# A minibinder for a Leptospira endonuclease/exonuclease/phosphatase domain protein

The target was the endonuclease/exonuclease/phosphatase domain protein from Leptospira interrogans.

Target sequence: MNAENFKLKIASYDTLTLYLTKREEIKDENGFSSRRIPRSDLDFQKIREHLLQIDADILAIQNLRNEAEALNILSEDYSCFVNKRSTQSHREIGICWKKNKFSISNIQIHKADIPLFLKLSIIKRDS

Starting binder sequence: QSLETLDGFLLVEEVEMKDSVKARLLITGPSSEARREAIDSPEGLEKVRKEWKEKIEKYIKENQ

This is the structural model for those sequences.
Amino acid sequence: MNAENFKLKIASYDTLTLYLTKREEIKDENGFSSRRIPRSDLDFQKIREHLLQIDADILAIQNLRNEAEALNILSEDYSCFVNKRSTQSHREIGICWKKNKFSISNIQIHKADIPLFLKLSIIKRDS
Amino acid sequence: QSLETLDGFLLVEEVEMKDSVKARLLITGPSSEARREAIDSPEGLEKVRKEWKEKIEKYIKENQ
Repeated sequence: MNAENFKLKIASYDTLTLYLTKREEIKDENGFSSRRIPRSDLDFQKIREHLLQIDADILAIQNLRNEAEALNILSEDYSCFVNKRSTQSHREIGICWKKNKFSISNIQIHKADIPLFLKLSIIKRDS
Repeated sequence: QSLETLDGFLLVEEVEMKDSVKARLLITGPSSEARREAIDSPEGLEKVRKEWKEKIEKYIKENQ
């Protein structure tokens, strides 16, 4: 008896630098515009709520600093791996997955162009 | 799936995987040209989403 196929919901999120707001014009005391500032807790809450609604099985995240930032915008259901090939970059690439549903291995991050390719192996866990 | 809501580019799709074996998966981001198209219009975003899904499905088929 063959096992049946399953559907996998996959998301790719390019944050355009996760810890900063989107570009907004904010004038300083001299009238000069500021483009971006650190995101507030409310901004992160909105991101987290949206990603919860999507409820992806696997999420690739681009332009973050580390695994803690990825986990901060996801539920406890996820494990994450963030590429540490660039030690001082907010341009890191990560992959997150539903840890109780899948086993992930053989993660390969390729810089084929911009953006990067991610290759991985996945095994669905038995329930 | 609104990019404006998340302040970035978010692509979401469902693909079918074979349950009986270890599966291999390719996840890509859009190219620089595709990112420009996605920024410029809803049509560009849809084109990027379709191309992204096709690349993933092709990889799955070739590597199961």

Every structure and binding outcome described here was predicted by computation, and none was measured.

## The second strand and the loop before it

The first mutant changed binder Lys22 to Asn, in the loop leading into the second strand, where the lysine lay against target Ser121. Modelling suggested essentially unchanged binding relative to the baseline, meaning the best design so far, which here was the starting binder. The asparagine only grazed Ser121, so that contact probably contributed little. Lys22 was retained.

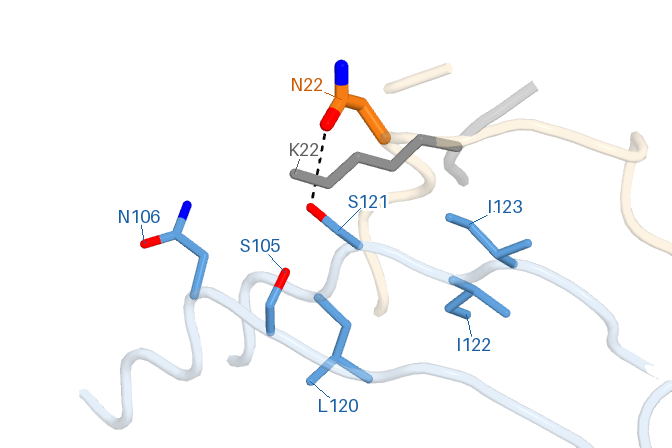
Binder Lys22 to Asn near target Ser121, Ile122 and Ile123, with the old side chain in gray, the new one in orange and target residues in blue. Here and below, any dashes link polar atoms that lie close in one sampled model; the text counts only contacts that most of the models share.

Binder Arg24, in the second strand, made only glancing contact with target Leu120 and Ser121, and was changed to Tyr. For this binder, the substitution was predicted to hinder binding. The mutant could not be placed on the target with confidence, and the arginine's faint contacts did not explain why. The baseline kept Arg24.

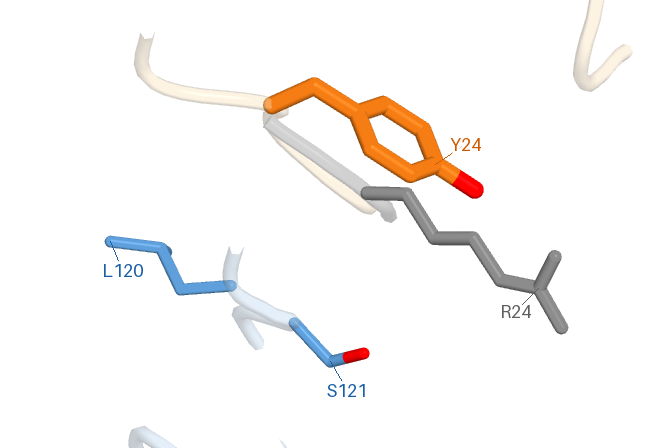
Binder Arg24 to Tyr, overlaid on the baseline pose, with target Leu120 and Ser121.

## The N-terminal loop

Binder Asp7 to Ala replaced a loop residue that formed a salt bridge with target Arg39, lay against target Lys22 and hydrogen-bonded to that lysine's backbone. In this mutant, the predicted hold on the target was weaker. Ala7 rested against target Tyr13 instead, and binder Leu6 gained a backbone hydrogen bond to Arg39. A methyl group cannot make polar contacts, and the new interactions apparently did not make up for those lost. Asp7 stayed.

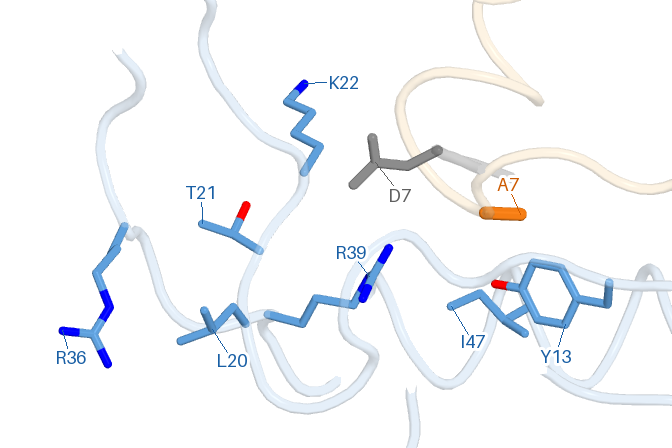
Binder Asp7 to Ala, with target Tyr13, Lys22 and Arg39.

Nearer the start of the chain, binder Ser2 had no consistent contact with the target and was changed to Leu. Predicted binding after this substitution was on par with that of the baseline. The leucine reached target His50, while binder Val15 lost its contact with target Leu8. A nonpolar contact at a probably mobile chain end may have been worth little, and the substitution was not carried forward.

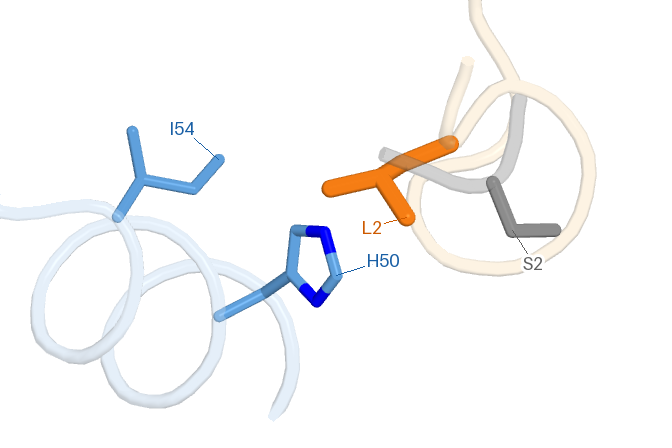
Binder Ser2 to Leu, with target His50 and Ile54.

## The paired strands

The binder's first and second strands each paired with a target strand through backbone hydrogen bonds. In the first, binder Glu14 lay against target Lys9 and was changed to Met. The substitution severely undermined the predicted interaction. No reliable bound arrangement emerged. Removing a negative charge beside the lysine may have played a part, although the glutamate had shown no salt bridge, and its contacts alone did not account for so large an effect. Glu14 was kept.

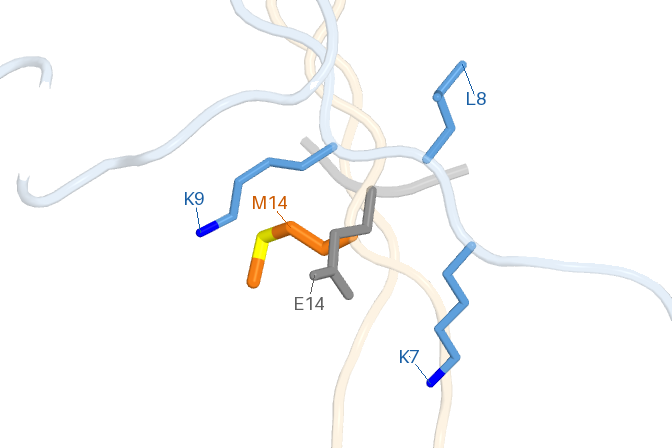
Binder Glu14 to Met, overlaid on the baseline pose, with target Lys7, Leu8 and Lys9.

Binder Ile27 to Phe altered a second-strand residue that touched target Ile10 and shared backbone hydrogen bonding with target Leu118. The mutant was predicted to bind less avidly than the baseline. The ring still met Ile10 and also reached target Ile58, Ala60 and Ile95, but the backbone link to Leu118 disappeared. Fitting the larger side chain into this hydrophobic patch may have pushed the strand away from its partner. Ile27 remained.

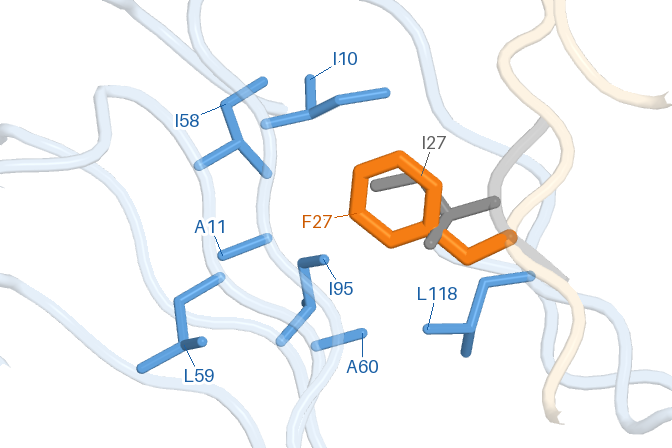
Binder Ile27 to Phe, with target Ile10, Ile58, Ala60, Ile95 and Leu118.

Its neighbour, binder Leu26, sat against target Phe117 and Lys119 and was changed to Tyr. The calculations suggested poorer binding to the target. They gave no dependable pose for the mutant, so its contacts could not be read. Leucine may have fitted between the phenyl ring and the lysine's hydrocarbon stem better than a longer, rigid side chain with a polar tip. The baseline kept Leu26.

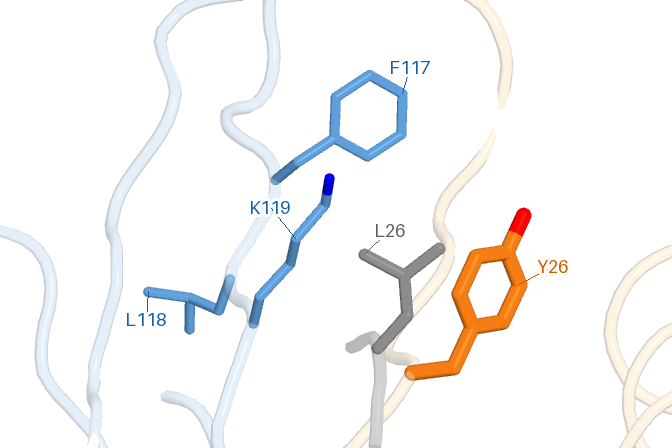
Binder Leu26 to Tyr, overlaid on the baseline pose, with target Phe117, Leu118 and Lys119.

Binder Ala23, at the start of the second strand, touched the target only through backbone hydrogen bonding with Ile122, and was changed to Asn. For this binder, the substitution was predicted to help binding. Asn23 preserved the backbone pairing and also settled against Ile122, while binder Leu25 gained contact with target Leu8. The longer side chain may have helped seat this end of the strand. This mutant became the baseline.

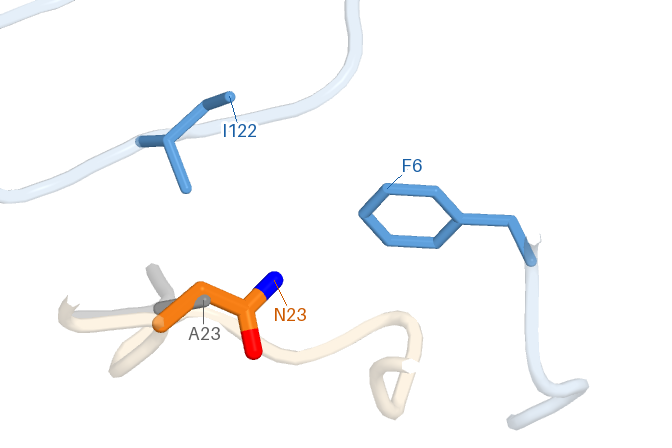
Binder Ala23 to Asn, with target Phe6 and Ile122.

## The first helix and the strand side chains

Binder Arg35 to Ile changed a residue of the first helix that formed a salt bridge with target Asp14. The mutant's modelled hold on the target was weaker than that of the Asn23 baseline. Ile35 still touched Asp14 but could not pair with its charge, and binder Leu25 lost contact with target Leu8 and Ile122. Leaving the carboxylate beside a hydrocarbon was the likely cost. Arg35 was retained.

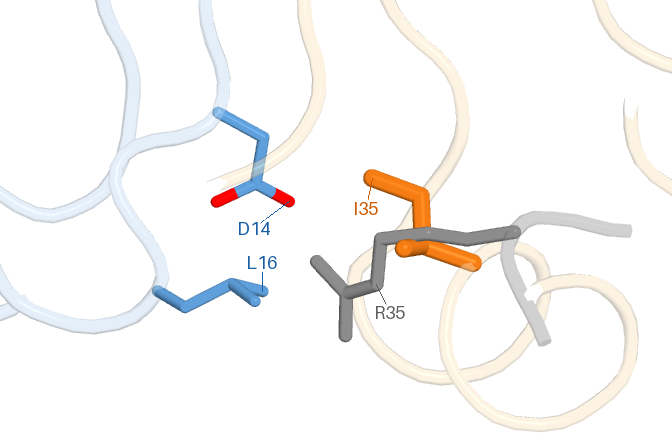
Binder Arg35 to Ile, with target Asp14 and Leu16.

Binder Leu26, the residue against target Phe117 and Lys119, was next changed to Asn. Predicted binding was worse than that of the baseline. The asparagine touched both target residues, but contacts were lost between binder Glu16 and target Asn5, binder Asn23 and target Ile122, and binder Leu25 and target Ile10. An amide was probably a poorer partner than leucine for this largely nonpolar surface, and asparagine is also less suited to the middle of a strand. Leu26 stayed.

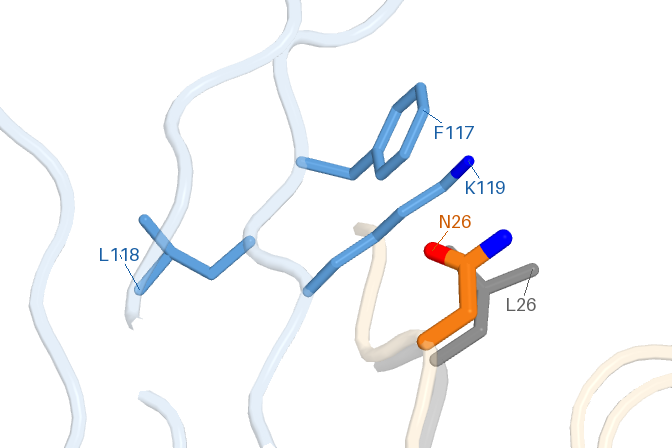
Binder Leu26 to Asn, with target Phe117, Leu118 and Lys119.

At the end of the first strand, binder Met17 paired with the backbone of target Phe6 and nestled against Phe6 and Leu8. It was changed to Lys. The substitution strongly undermined the computed interaction. The mutant's position on the target was left uncertain. Lysine resembles methionine in length, so the likelier problem was placing a charge among hydrophobic side chains. The baseline kept Met17.

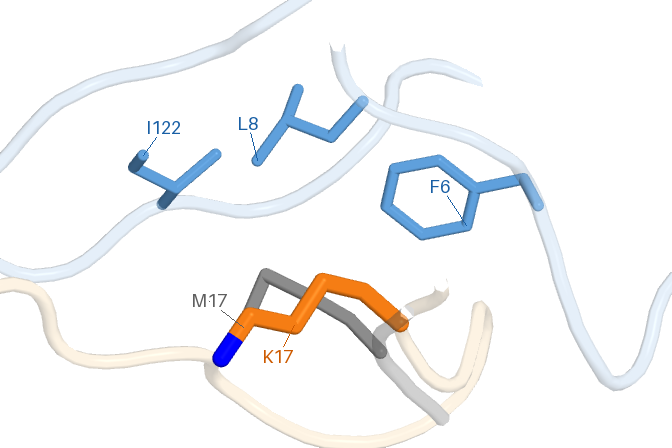
Binder Met17 to Lys, with target Phe6, Leu8 and Ile122.

Binder Val12 to Glu replaced a first-strand residue that touched target Lys9 and Ile54. This mutant was expected to bind less avidly than the baseline. Glu12 formed a salt bridge with Lys9 and still met Ile54, but binder Glu14 shifted from Lys9 to target Lys7. Other contacts came and went, with binder Ile56 reaching target Ile10 and binder Glu16 and Leu25 leaving target Asn5 and Leu8, respectively. The salt bridge probably did not repay the loss of a nonpolar, strand-favoring residue beside Ile54. Val12 was kept.

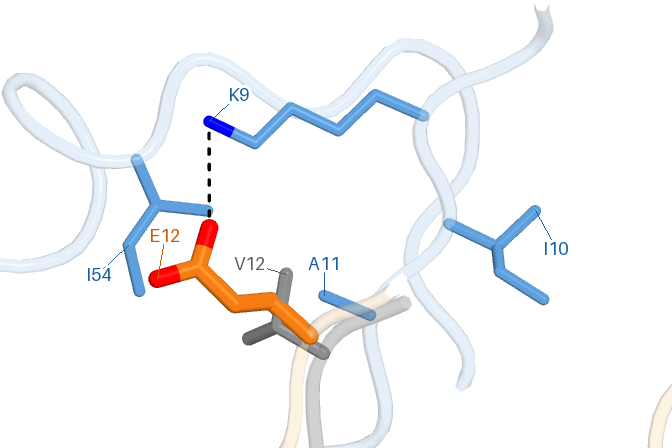
Binder Val12 to Glu, with target Lys9, Ile10, Ala11 and Ile54.

## The loops and adjoining strands

Binder Asp19, in the loop between the strands, was changed to Lys. In the baseline it lay against target Phe6 and shared backbone hydrogen bonding with target Glu4. Modelling suggested better binding to the target. Lys19 kept both interactions and also rested against Glu4. Elsewhere, binder Lys22 and Ile56 gained contact with target Ser121 and Ile10, respectively, while binder Asn23 no longer leaned on target Ile122. Replacing a negative charge with a positive one beside Glu4 plausibly helped, although no salt bridge appeared. The new baseline carried Lys19 and Asn23.

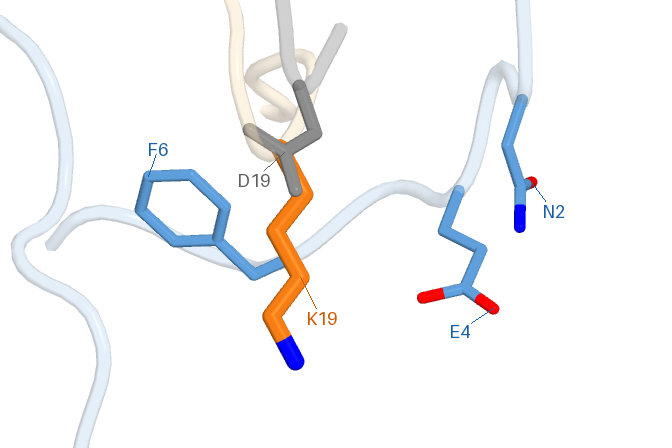
Binder Asp19 to Lys, with target Asn2, Glu4 and Phe6.

Binder Asp7 was then changed to Tyr. In this baseline the aspartate formed a salt bridge with target Arg39, touched target Lys22 and made a backbone hydrogen bond to target Tyr13. The substitution was predicted to be roughly binding-neutral. Tyr7 made a backbone hydrogen bond to Arg39 and both touched and hydrogen-bonded to target Asp43, while binder Arg24 gained contact with target Leu120. Unlike alanine, tyrosine offered a polar side-chain interaction that may have offset the lost salt bridge. The baseline kept Asp7.

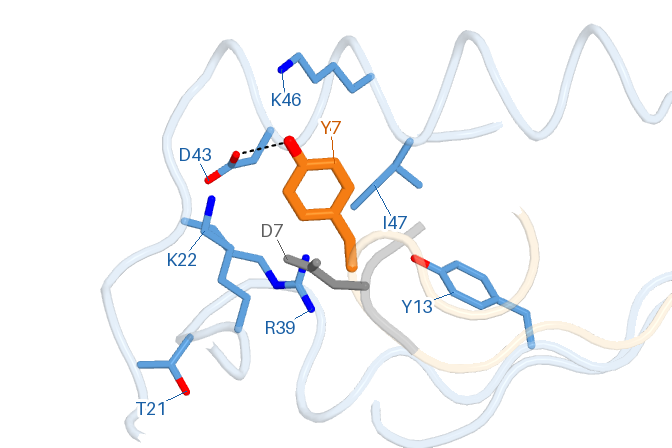
Binder Asp7 to Tyr, with target Tyr13, Lys22, Arg39 and Asp43.

Binder Leu26 to Asn was tried again, now alongside Lys19, with the leucine still lying against target Phe117 and Lys119. The mutant's predicted hold on the target was weaker. This time Asn26 touched only Lys119. Binder Leu25 left target Leu8 and binder Tyr59 left Lys119, although binder Lys22 reached target Ile123. With both asparagine and tyrosine faring worse here, the site appeared to prefer a medium-sized nonpolar side chain. Leu26 remained.

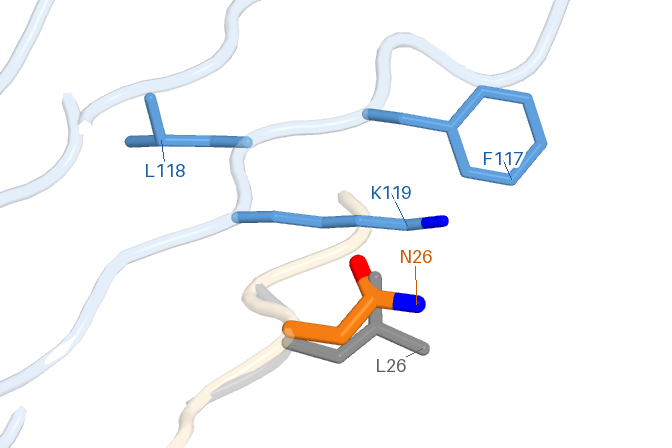
Binder Leu26 to Asn in the Lys19 background, with target Phe117, Leu118 and Lys119.

Binder Met17, which paired with the backbone of target Phe6 and lay against Phe6 and Leu8, was changed to Ala. Predicted binding after this substitution was better than that of the baseline. Ala17 preserved the backbone pairing and touched the same residues, while binder Lys22 lost its contact with target Ser121. No new contact explained the gain. A small nonpolar side chain may have let the strands meet with less crowding, without introducing a charge as lysine had. This mutant became the baseline.

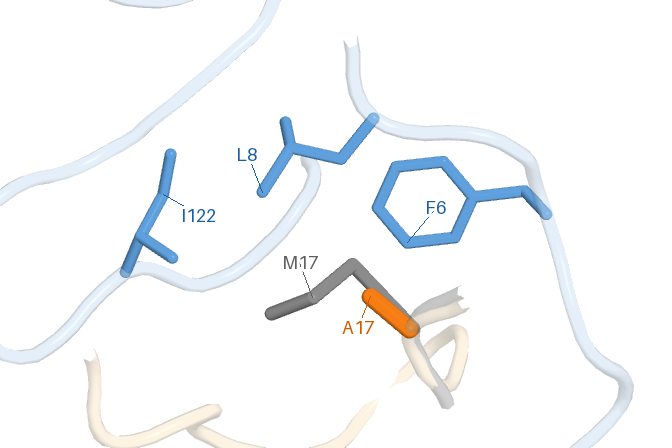
Binder Met17 to Ala, with target Phe6, Leu8 and Ile122.

## The whole interface

The best design overall combined Ala23 to Asn, Asp19 to Lys and Met17 to Ala. It was predicted to bind far better than the starting binder, and its interface was modelled with confidence.

Final binder sequence: QSLETLDGFLLVEEVEAKKSVKNRLLITGPSSEARREAIDSPEGLEKVRKEWKEKIEKYIKENQ

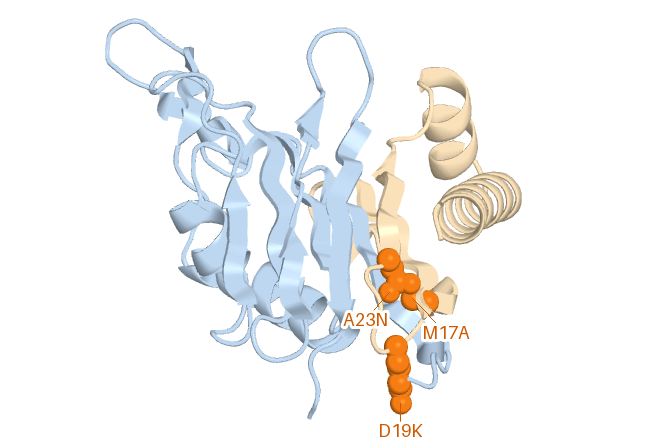
The final complex, with the target in pale blue, the binder in pale orange and the side chains that differ from the start as orange spheres.

The predictions favored a binder that paired with two target strands. Binder residues from Phe9 to Lys19 ran along the target backbone from Asp14 to Glu4, and binder Asn23 to Gly29 ran along target Ile122 to Leu116. Binder Leu25, Trp52 and Ile56 added hydrophobic contacts around target Leu8 and Ile10, while binder Leu6 and Leu10 covered target Tyr13 and the helix bearing Ile47, His50 and Ile54. These five side chains were not varied, so their importance was inferred from the structure alone.

At the hydrophobic sites tested, the predictions favored nonpolar binder side chains of modest size: Val12 beside target Ile54, Ala17 against Phe6 and Leu8, Leu26 against Phe117, and Ile27 against Ile10. Around them, they favored charges opposite to the target's, with binder Glu14 near Lys9, Lys19 near Glu4 and Arg35 paired with Asp14. Binder position 23 did better with asparagine than alanine, position 7 accepted aspartate or tyrosine, and positions 2 and 22 were indifferent to the substitutions tried.

The predictions disfavored lysine at binder position 17 and methionine at 14 most strongly. They also argued against glutamate at 12, aromatic rings at 24, 26 and 27, asparagine at 26, and the loss of polar side chains at 7 and 35. An added salt bridge or wider hydrophobic contact brought no predicted benefit when the existing fit along the strands was disturbed.